# Side-chain replacements in a minibinder against undecaprenyl-diphosphate synthase

The target was bacterial ditrans,polycis-undecaprenyl-diphosphate synthase ((2E,6E)-farnesyl-diphosphate specific).

Target sequence: MSGNPLRHIAIIMDGNNRWAKQRGKPGPQGHKAGVEKIRDVMASCRRHQVEVLTLFAFSSENWQRPPLEVEALMTLFLGYLKREAKKLNKEGVRLRVIGRRDRFSAKIQKAIVKAESLAAVGDTTLVIAADYGGQWDIVNAAKQVAEKIQRGEMSLDDVDEAALGAGITMSDLPPPDLLIRTGGEHRISNFLLWQAAYSELYFSDLYWPDFGEEALDEAIEDFHQRQRRFGKTSEQVEQER

Starting binder sequence: VSSRRLRYLLHALAEAFDDFDDYDDFDDDDEEFIDVLIDIFRDEARREGYPYSEVIRLLERRFPKFRKFFRRFR

In silico complex, binder last:
Amino acid sequence: MSGNPLRHIAIIMDGNNRWAKQRGKPGPQGHKAGVEKIRDVMASCRRHQVEVLTLFAFSSENWQRPPLEVEALMTLFLGYLKREAKKLNKEGVRLRVIGRRDRFSAKIQKAIVKAESLAAVGDTTLVIAADYGGQWDIVNAAKQVAEKIQRGEMSLDDVDEAALGAGITMSDLPPPDLLIRTGGEHRISNFLLWQAAYSELYFSDLYWPDFGEEALDEAIEDFHQRQRRFGKTSEQVEQER
Amino acid sequence: VSSRRLRYLLHALAEAFDDFDDYDDFDDDDEEFIDVLIDIFRDEARREGYPYSEVIRLLERRFPKFRKFFRRFR
């Protein structure tokens, strides 16, 4: 057995704006192209029998944009996602949206709940991290532990990684095995800080709208090669060729 | 529309409408997302001093297939 199976891929989708700029196109068109790429990436995940695909919709670099533009892009993205939920349901894909919801309008919050209900079951789970922050996630989990202690349901001595981890987002799913970032930057940008503790990191220079099935297949192949080497010396790997 | 911010928002609206043939393609949820984008556009236009009726007429001219939708804002 050559290492851990590939159950969960997480991707920081970066480069939509730069993709549009290179083509002389408005920024929102880059985000539309990025949404359209999700289907290609999902198809690759399903071919590789990946159980969970998590996509980080708004990296920290988007938050440096004018607030009005971020709000419009987020609204546009969630509208596209709602329309895709119907297609996902027909394809056997479950949809979940993670992160804060309280900064969206009540109309958007209801649309998210409806999209999740339309795609509530499936062999594969697509997770969309919309207004998500890893530090926020950890603080929220810590509050849940603190509340249990206040209610007398847990003692301080009971607090460990498992107790805190039970309150972390996606604790009901396998942790990410492979974390990918597109767009050429080599950083985590406050994504999945707890969950990615043992993830392999893969950085692509491709902008997200260019990151298709072939690019994902390459990243998956690289993951498996790393797992084979992790379990064996270089000499052992060569002998098996 | 002369403002960079309003032009950006108009492009966002254009991308939102691009997946629909006309207003008859909207379900209730589609209307809610488009309403939010229009509210963002209207709020910025108000800050920049554009009259409400001028904003609605601009949108009707730019997206003529969706004129029935924009009548909701008159």

All structures and binding effects described here were predicted by computation, and none was measured in a laboratory.

## 1. Position 19

The first mutant changed D to E at position 19, in the binder's first helix, where D19 formed salt bridges with target K32 and R83. Relative to the starting design, which served as the reference, the replacement was predicted to be deleterious.

E19 kept the bridge to target K32 and packed against K32 and Y80, but it lost R83 and lay near the target's negatively charged E36. The extra methylene probably carried the carboxylate into a less favorable electrostatic environment. D19 was retained.

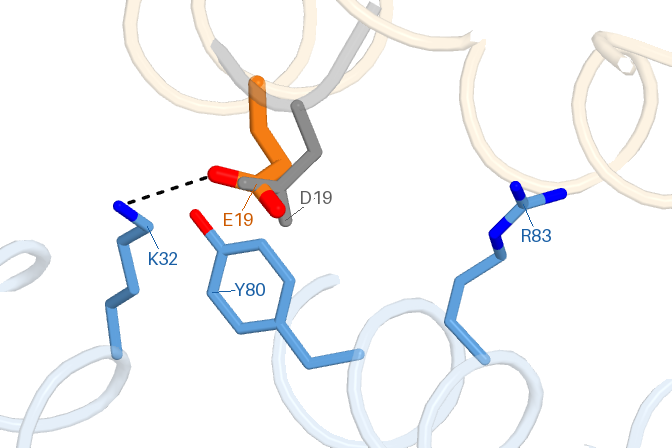
D to E at binder position 19, with the old side chain in gray, the new one in orange and target K32, Y80 and R83 in blue. Only one of the repeated predictions is pictured each time, with dashes for its possible hydrogen bonds; only those that persist from model to model count as bonds in the text.

## 2. Position 12

Binder A12, also in the first helix, rested against target P28. Changing A to F at position 12 gave a predicted loss, and the reference stayed as it was.

The mutant could not be placed on the target with confidence, so its contacts were unknown. An aromatic ring may have been too large for the space beside target P28.

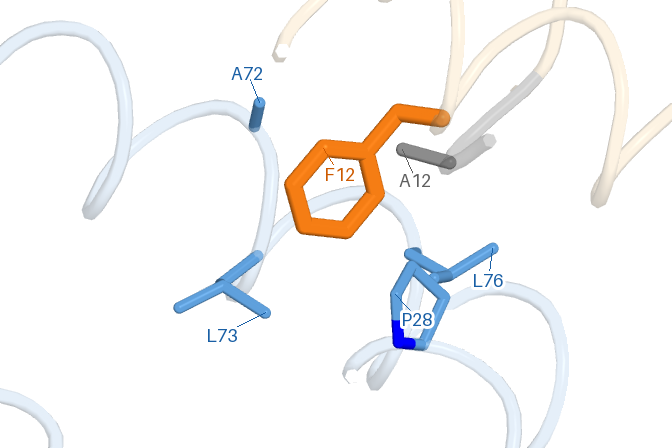
A to F at binder position 12, shown with target P28, A72, L73 and L76.

## 3. Position 37

This mutant changed L to F at position 37, in the binder's second helix, where L37 lay against target A72 and T75. The replacement was expected to reduce affinity and was discarded.

No reliable bound structure emerged. Both side chains are hydrophobic, so shape was the likelier cause: a rigid, flat ring may fit these small target residues less well than leucine does.

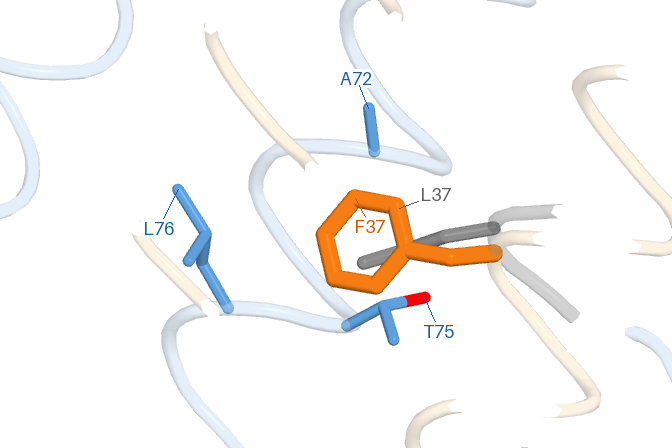
L to F at binder position 37, shown with target A72, T75 and L76.

## 4. Positions 5, 8 and 40

Three replacements were combined: R to I at position 5, Y to R at position 8 and I to Y at position 40. In the first helix, binder R5 only grazed target L68, while Y8 packed against target P28, E69 and L73. In the second, binder I40 contacted target L68 and E71.

The modelled interface deteriorated sharply, and the reference was kept. The binding mode was uncertain, and no single replacement could be blamed. Losing the ring at position 8 and adding bulk at position 40 could each have disturbed nonpolar packing.

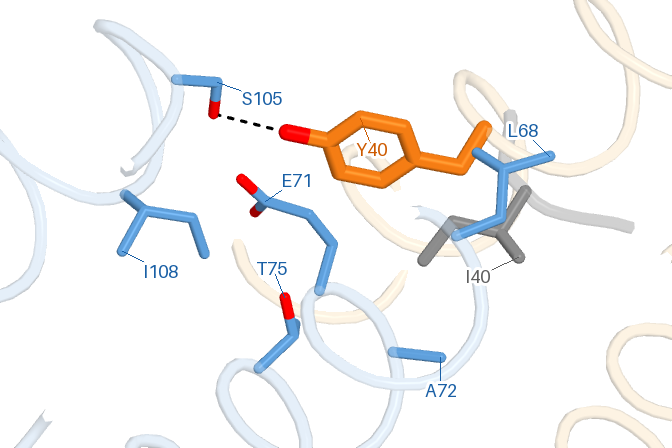
I to Y at binder position 40, shown with target L68, E71, A72, T75, S105 and I108.

## 5. Position 32

Binder E32, in the second helix, leaned on target K107. A change of E to D at position 32 was predicted to be beneficial, and this mutant became the reference.

D32 still packed against target K107, so the contacts did not explain the gain. One possibility is that the shorter side chain held its negative charge near the lysine with less flexibility to lose on binding.

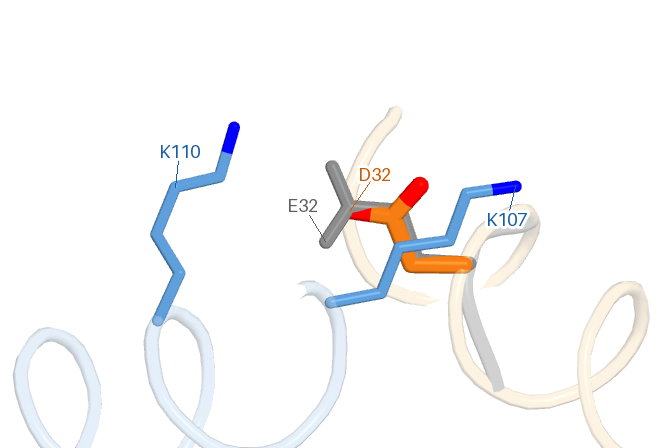
E to D at binder position 32, shown with target K107 and K110.

## 6. Positions 37, 40 and 44

Along the second helix, the mutant changed L to E at position 37, I to K at position 40 and E to Y at position 44. The original residues touched target A72 and T75, target L68 and E71, and target L68, respectively. The result was a large predicted loss, and none of the replacements was kept.

The complex could not be modelled reliably. Charges at positions 37 and 40 would be costly to bury where aliphatic side chains had packed, a plausible cause that the combined mutant could not establish.

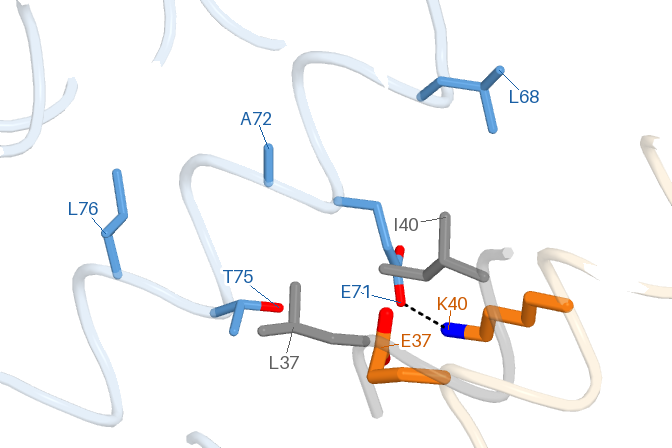
I to K at binder position 40 and L to E at position 37, shown with target L68, E71, A72, T75 and L76.

## 7. Positions 20, 32 and 40

The replacements were F to E at position 20, D to W at position 32 and I to V at position 40. Binder F20, in the loop between the first two helices, lay against target R83. Binder D32 contacted target K107, and I40 contacted target L68 and E71.

Together they were expected to reduce affinity greatly, so the reference stood. The prediction gave no dependable placement. The mutant had given up a ring beside an arginine, an acid beside a lysine and some hydrophobic bulk, any of which might have mattered.

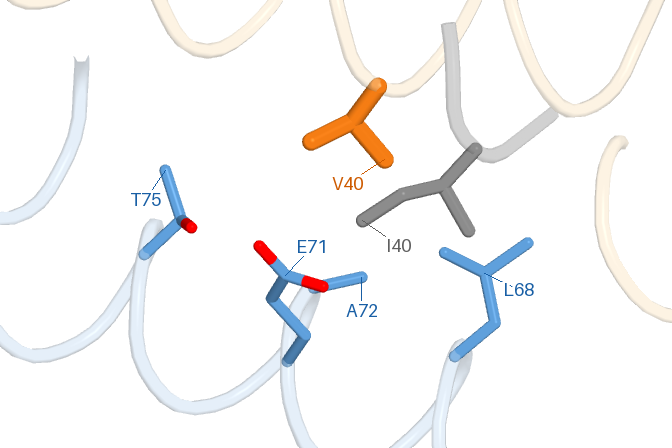
I to V at binder position 40, shown with target L68, E71, A72 and T75.

## 8. Position 47

Binder R47, in the second helix, made only marginal contact with target L68. The change of R to F at position 47 was predicted to be neutral and was not adopted.

F47 formed no persistent contact with the target. The position probably lay too far toward the edge for a hydrophobic ring to add packing.

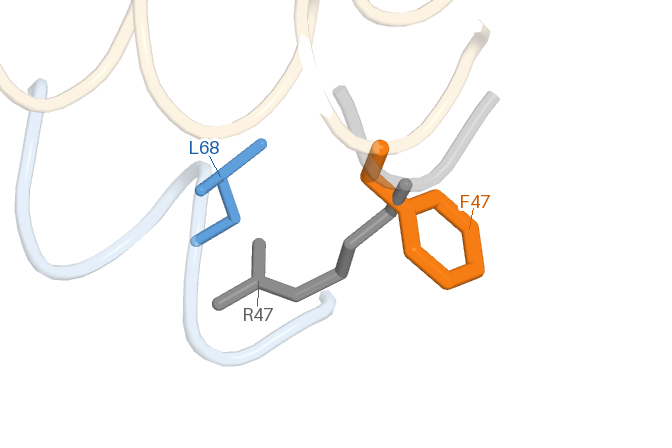
R to F at binder position 47, shown with target L68.

## 9. Positions 15, 19 and 33

This mutant carried E to D at position 15, D to K at position 19 and F to H at position 33. Binder E15, in the first helix, packed against target P28, Q29, K32 and L76, and D19 bridged to target K32 and R83. Binder F33, in the second helix, sat among target T75, L78, G79, K82, I108 and A111.

A large loss was predicted, leaving the reference unchanged. Without a trustworthy bound structure, the causes could only be inferred. K19 would put a positive charge near basic target residues, H33 a polar ring in a largely nonpolar pocket, and D15 a shorter acid beside target P28 and L76.

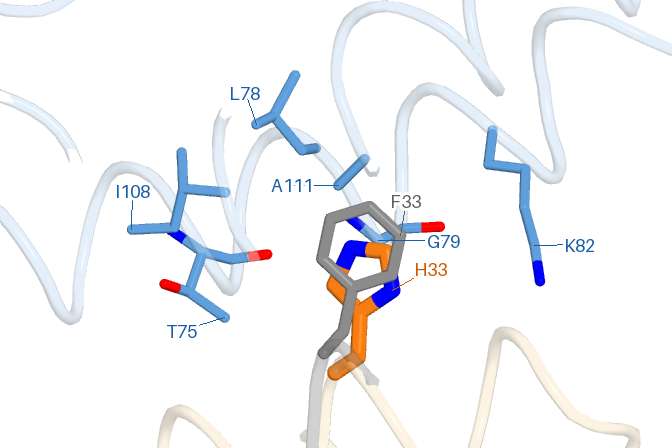
F to H at binder position 33, shown with target T75, L78, G79, K82, I108 and A111.

## 10. Positions 12, 33 and 44

The mutant combined A to W at position 12, F to V at position 33 and E to W at position 44. Binder A12 had touched target P28, F33 had filled the pocket around target L78 and I108, and E44 had rested on target L68. The modelled interface deteriorated, and the mutant was set aside.

W12 reached target G27, P28, L73 and L76, but binder Y8 lost its packing on target P28, E69 and L73. V33 touched only target G79, and W44 stayed on target L68. The tryptophan at position 12 may have crowded out Y8 while valine underfilled the pocket, although neither effect was isolated.

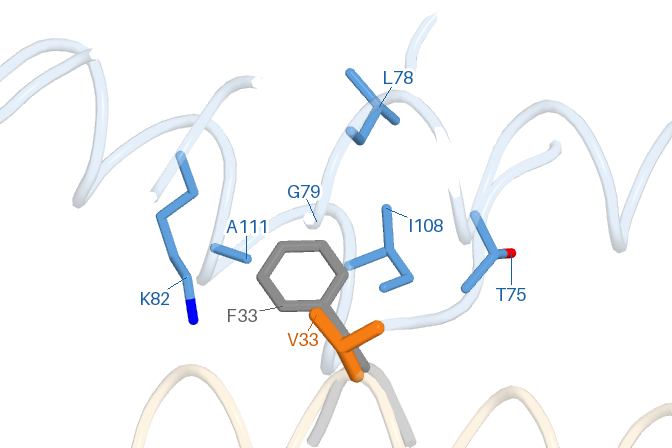
F to V at binder position 33, shown with target T75, L78, G79, K82, I108 and A111.

## 11. Position 15

The single replacement was E to V at position 15, where binder E15 lay against target P28, Q29, K32 and L76. It was expected to enhance affinity and was carried into a new reference alongside D32.

V15 contacted the same target residues, so the gain did not come from new partners. A compact hydrophobic side chain probably suited target P28 and L76 better than a partly buried carboxylate, even with target K32 nearby.

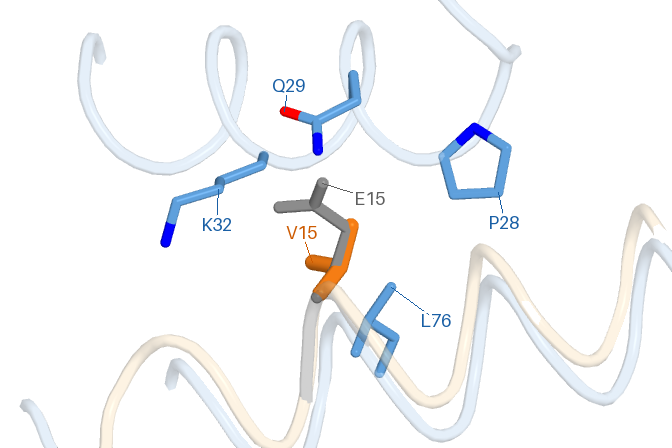
E to V at binder position 15, shown with target P28, Q29, K32 and L76.

## 12. Positions 5, 11 and 44

This mutant changed R to H at position 5, H to L at position 11 and E to Q at position 44. Binder R5 brushed target L68, H11 in the first helix packed against target P26 and P28, and E44 contacted target L68. The combination was predicted to be strongly deleterious and was dropped.

H5 packed against target P66 and E69 and hydrogen-bonded to E69, while Q44 remained on target L68. However, L11 kept only target P26, binder V15 lost target K32 and L76, and binder D18 lost its salt bridge to target K32. This pattern suggested that the first helix had shifted, at a cost the new contacts did not repay.

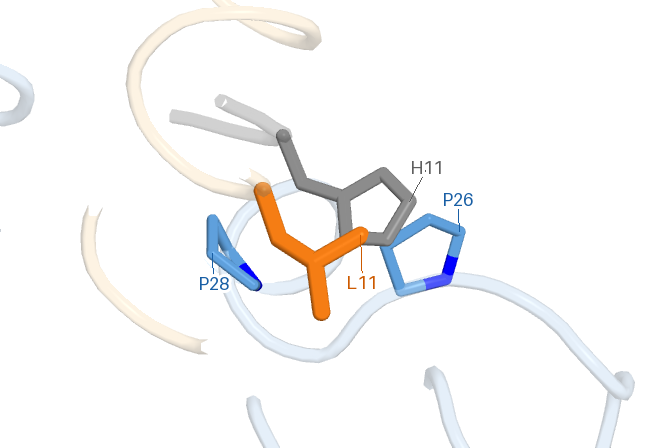
H to L at binder position 11, shown with target P26 and P28.

## 13. Positions 8, 11 and 12

Three first-helix residues were replaced: Y to F at position 8, H to E at position 11 and A to V at position 12. All had touched target P28, with Y8 also contacting target E69 and L73, and H11 target P26. The mutant showed a predicted gain and became the reference.

F8 kept the tyrosine's partners and added target R65, E11 stayed against both target prolines, and V12 extended from target P28 to A72 and L76. Valine may have filled space that alanine left empty, without the crowding inferred for F and W. The gain could be assigned only to the set as a whole.

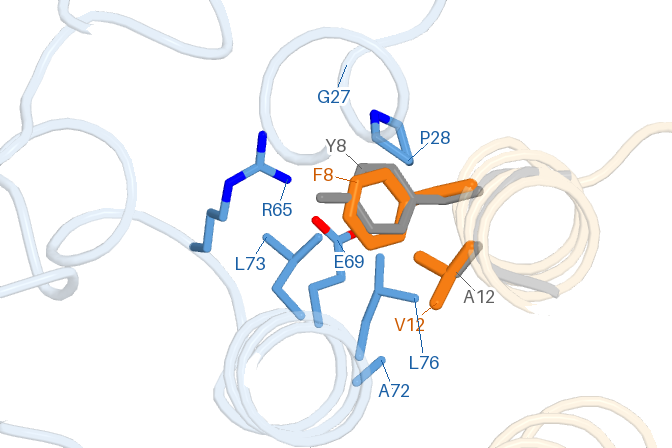
Y to F at binder position 8 and A to V at position 12, shown with target G27, P28, R65, E69, A72, L73 and L76.

## 14. Position 44

Binder E44 packed against target L68. Tested alone, E to Q at position 44 left predicted affinity about the same, and E44 was retained.

Q44 made only faint contact with target L68, suggesting that neither the charge nor this packing contributed much. The loss in mutant 12 therefore more likely arose at positions 5 or 11, although the reference had since changed.

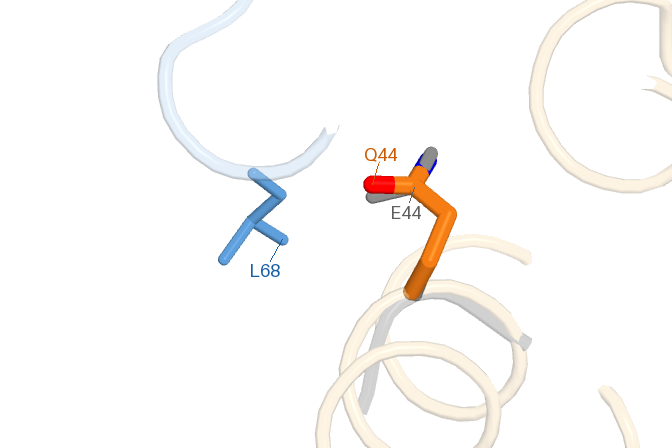
E to Q at binder position 44, shown with target L68.

## 15. Position 43

The mutant changed D to K at position 43, a second-helix residue with no stable target contact. The modelled interface neither improved nor deteriorated appreciably, and the reference was kept.

K43 likewise stayed clear of the target, which probably explained why reversing the charge was tolerated.

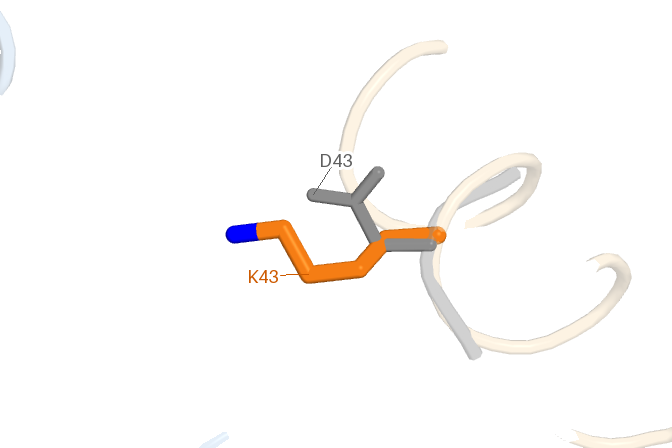
D to K at binder position 43, with no target residue close enough to be drawn.

## Final design and target preferences

The best design was mutant 13, which differed from the start at F8, E11, V12, V15 and D32. Its interface was modelled with confidence, and it showed a large predicted gain over the starting design.

Final binder sequence: VSSRRLRFLLEVLAVAFDDFDDYDDFDDDDEDFIDVLIDIFRDEARREGYPYSEVIRLLERRFPKFRKFFRRFR

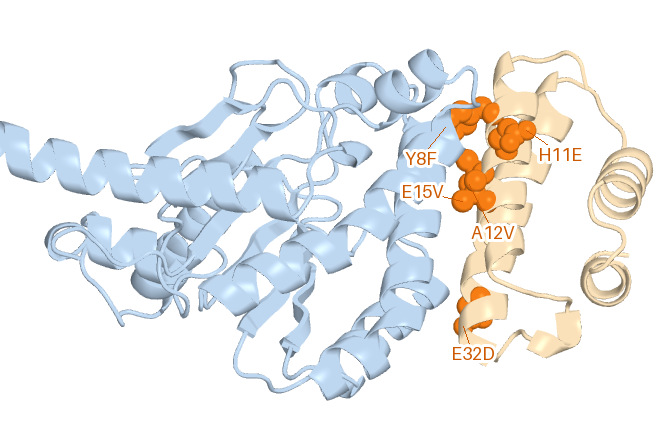
The whole final complex, with the target in pale blue, the binder in pale orange and side chains that differ from the start as orange spheres.

The predictions favored closely fitted hydrophobic side chains on both contacting helices. On the first, F8 and the small, branched V12 and V15 covered target P28, A72, L73 and L76, with E11 against target P26 and P28. On the second, F33 occupied the pocket around target L78 and I108, while aliphatic V36, L37 and I40 followed the surface from target I108 and T75 to L68. Support for F8, E11, V12, F33 and I40 came from contacts and combined mutants only, and V36 was never varied.

Around this core, the models favored acidic binder residues facing the target's basic ones: D18 and D19 at K32, D27, D29 and D30 around K82, R83 and K114, and D32 and D35 at K107. Aspartate was preferred to glutamate at positions 19 and 32. The replacements tested singly at peripheral positions 43, 44 and 47 made little predicted difference.

The predictions argued against large aromatics at positions 12 and 37. Less directly, they disfavored a smaller or more polar residue at position 33, a positive charge at position 19, and charged residues in place of the hydrophobic ones at positions 8, 37 and 40.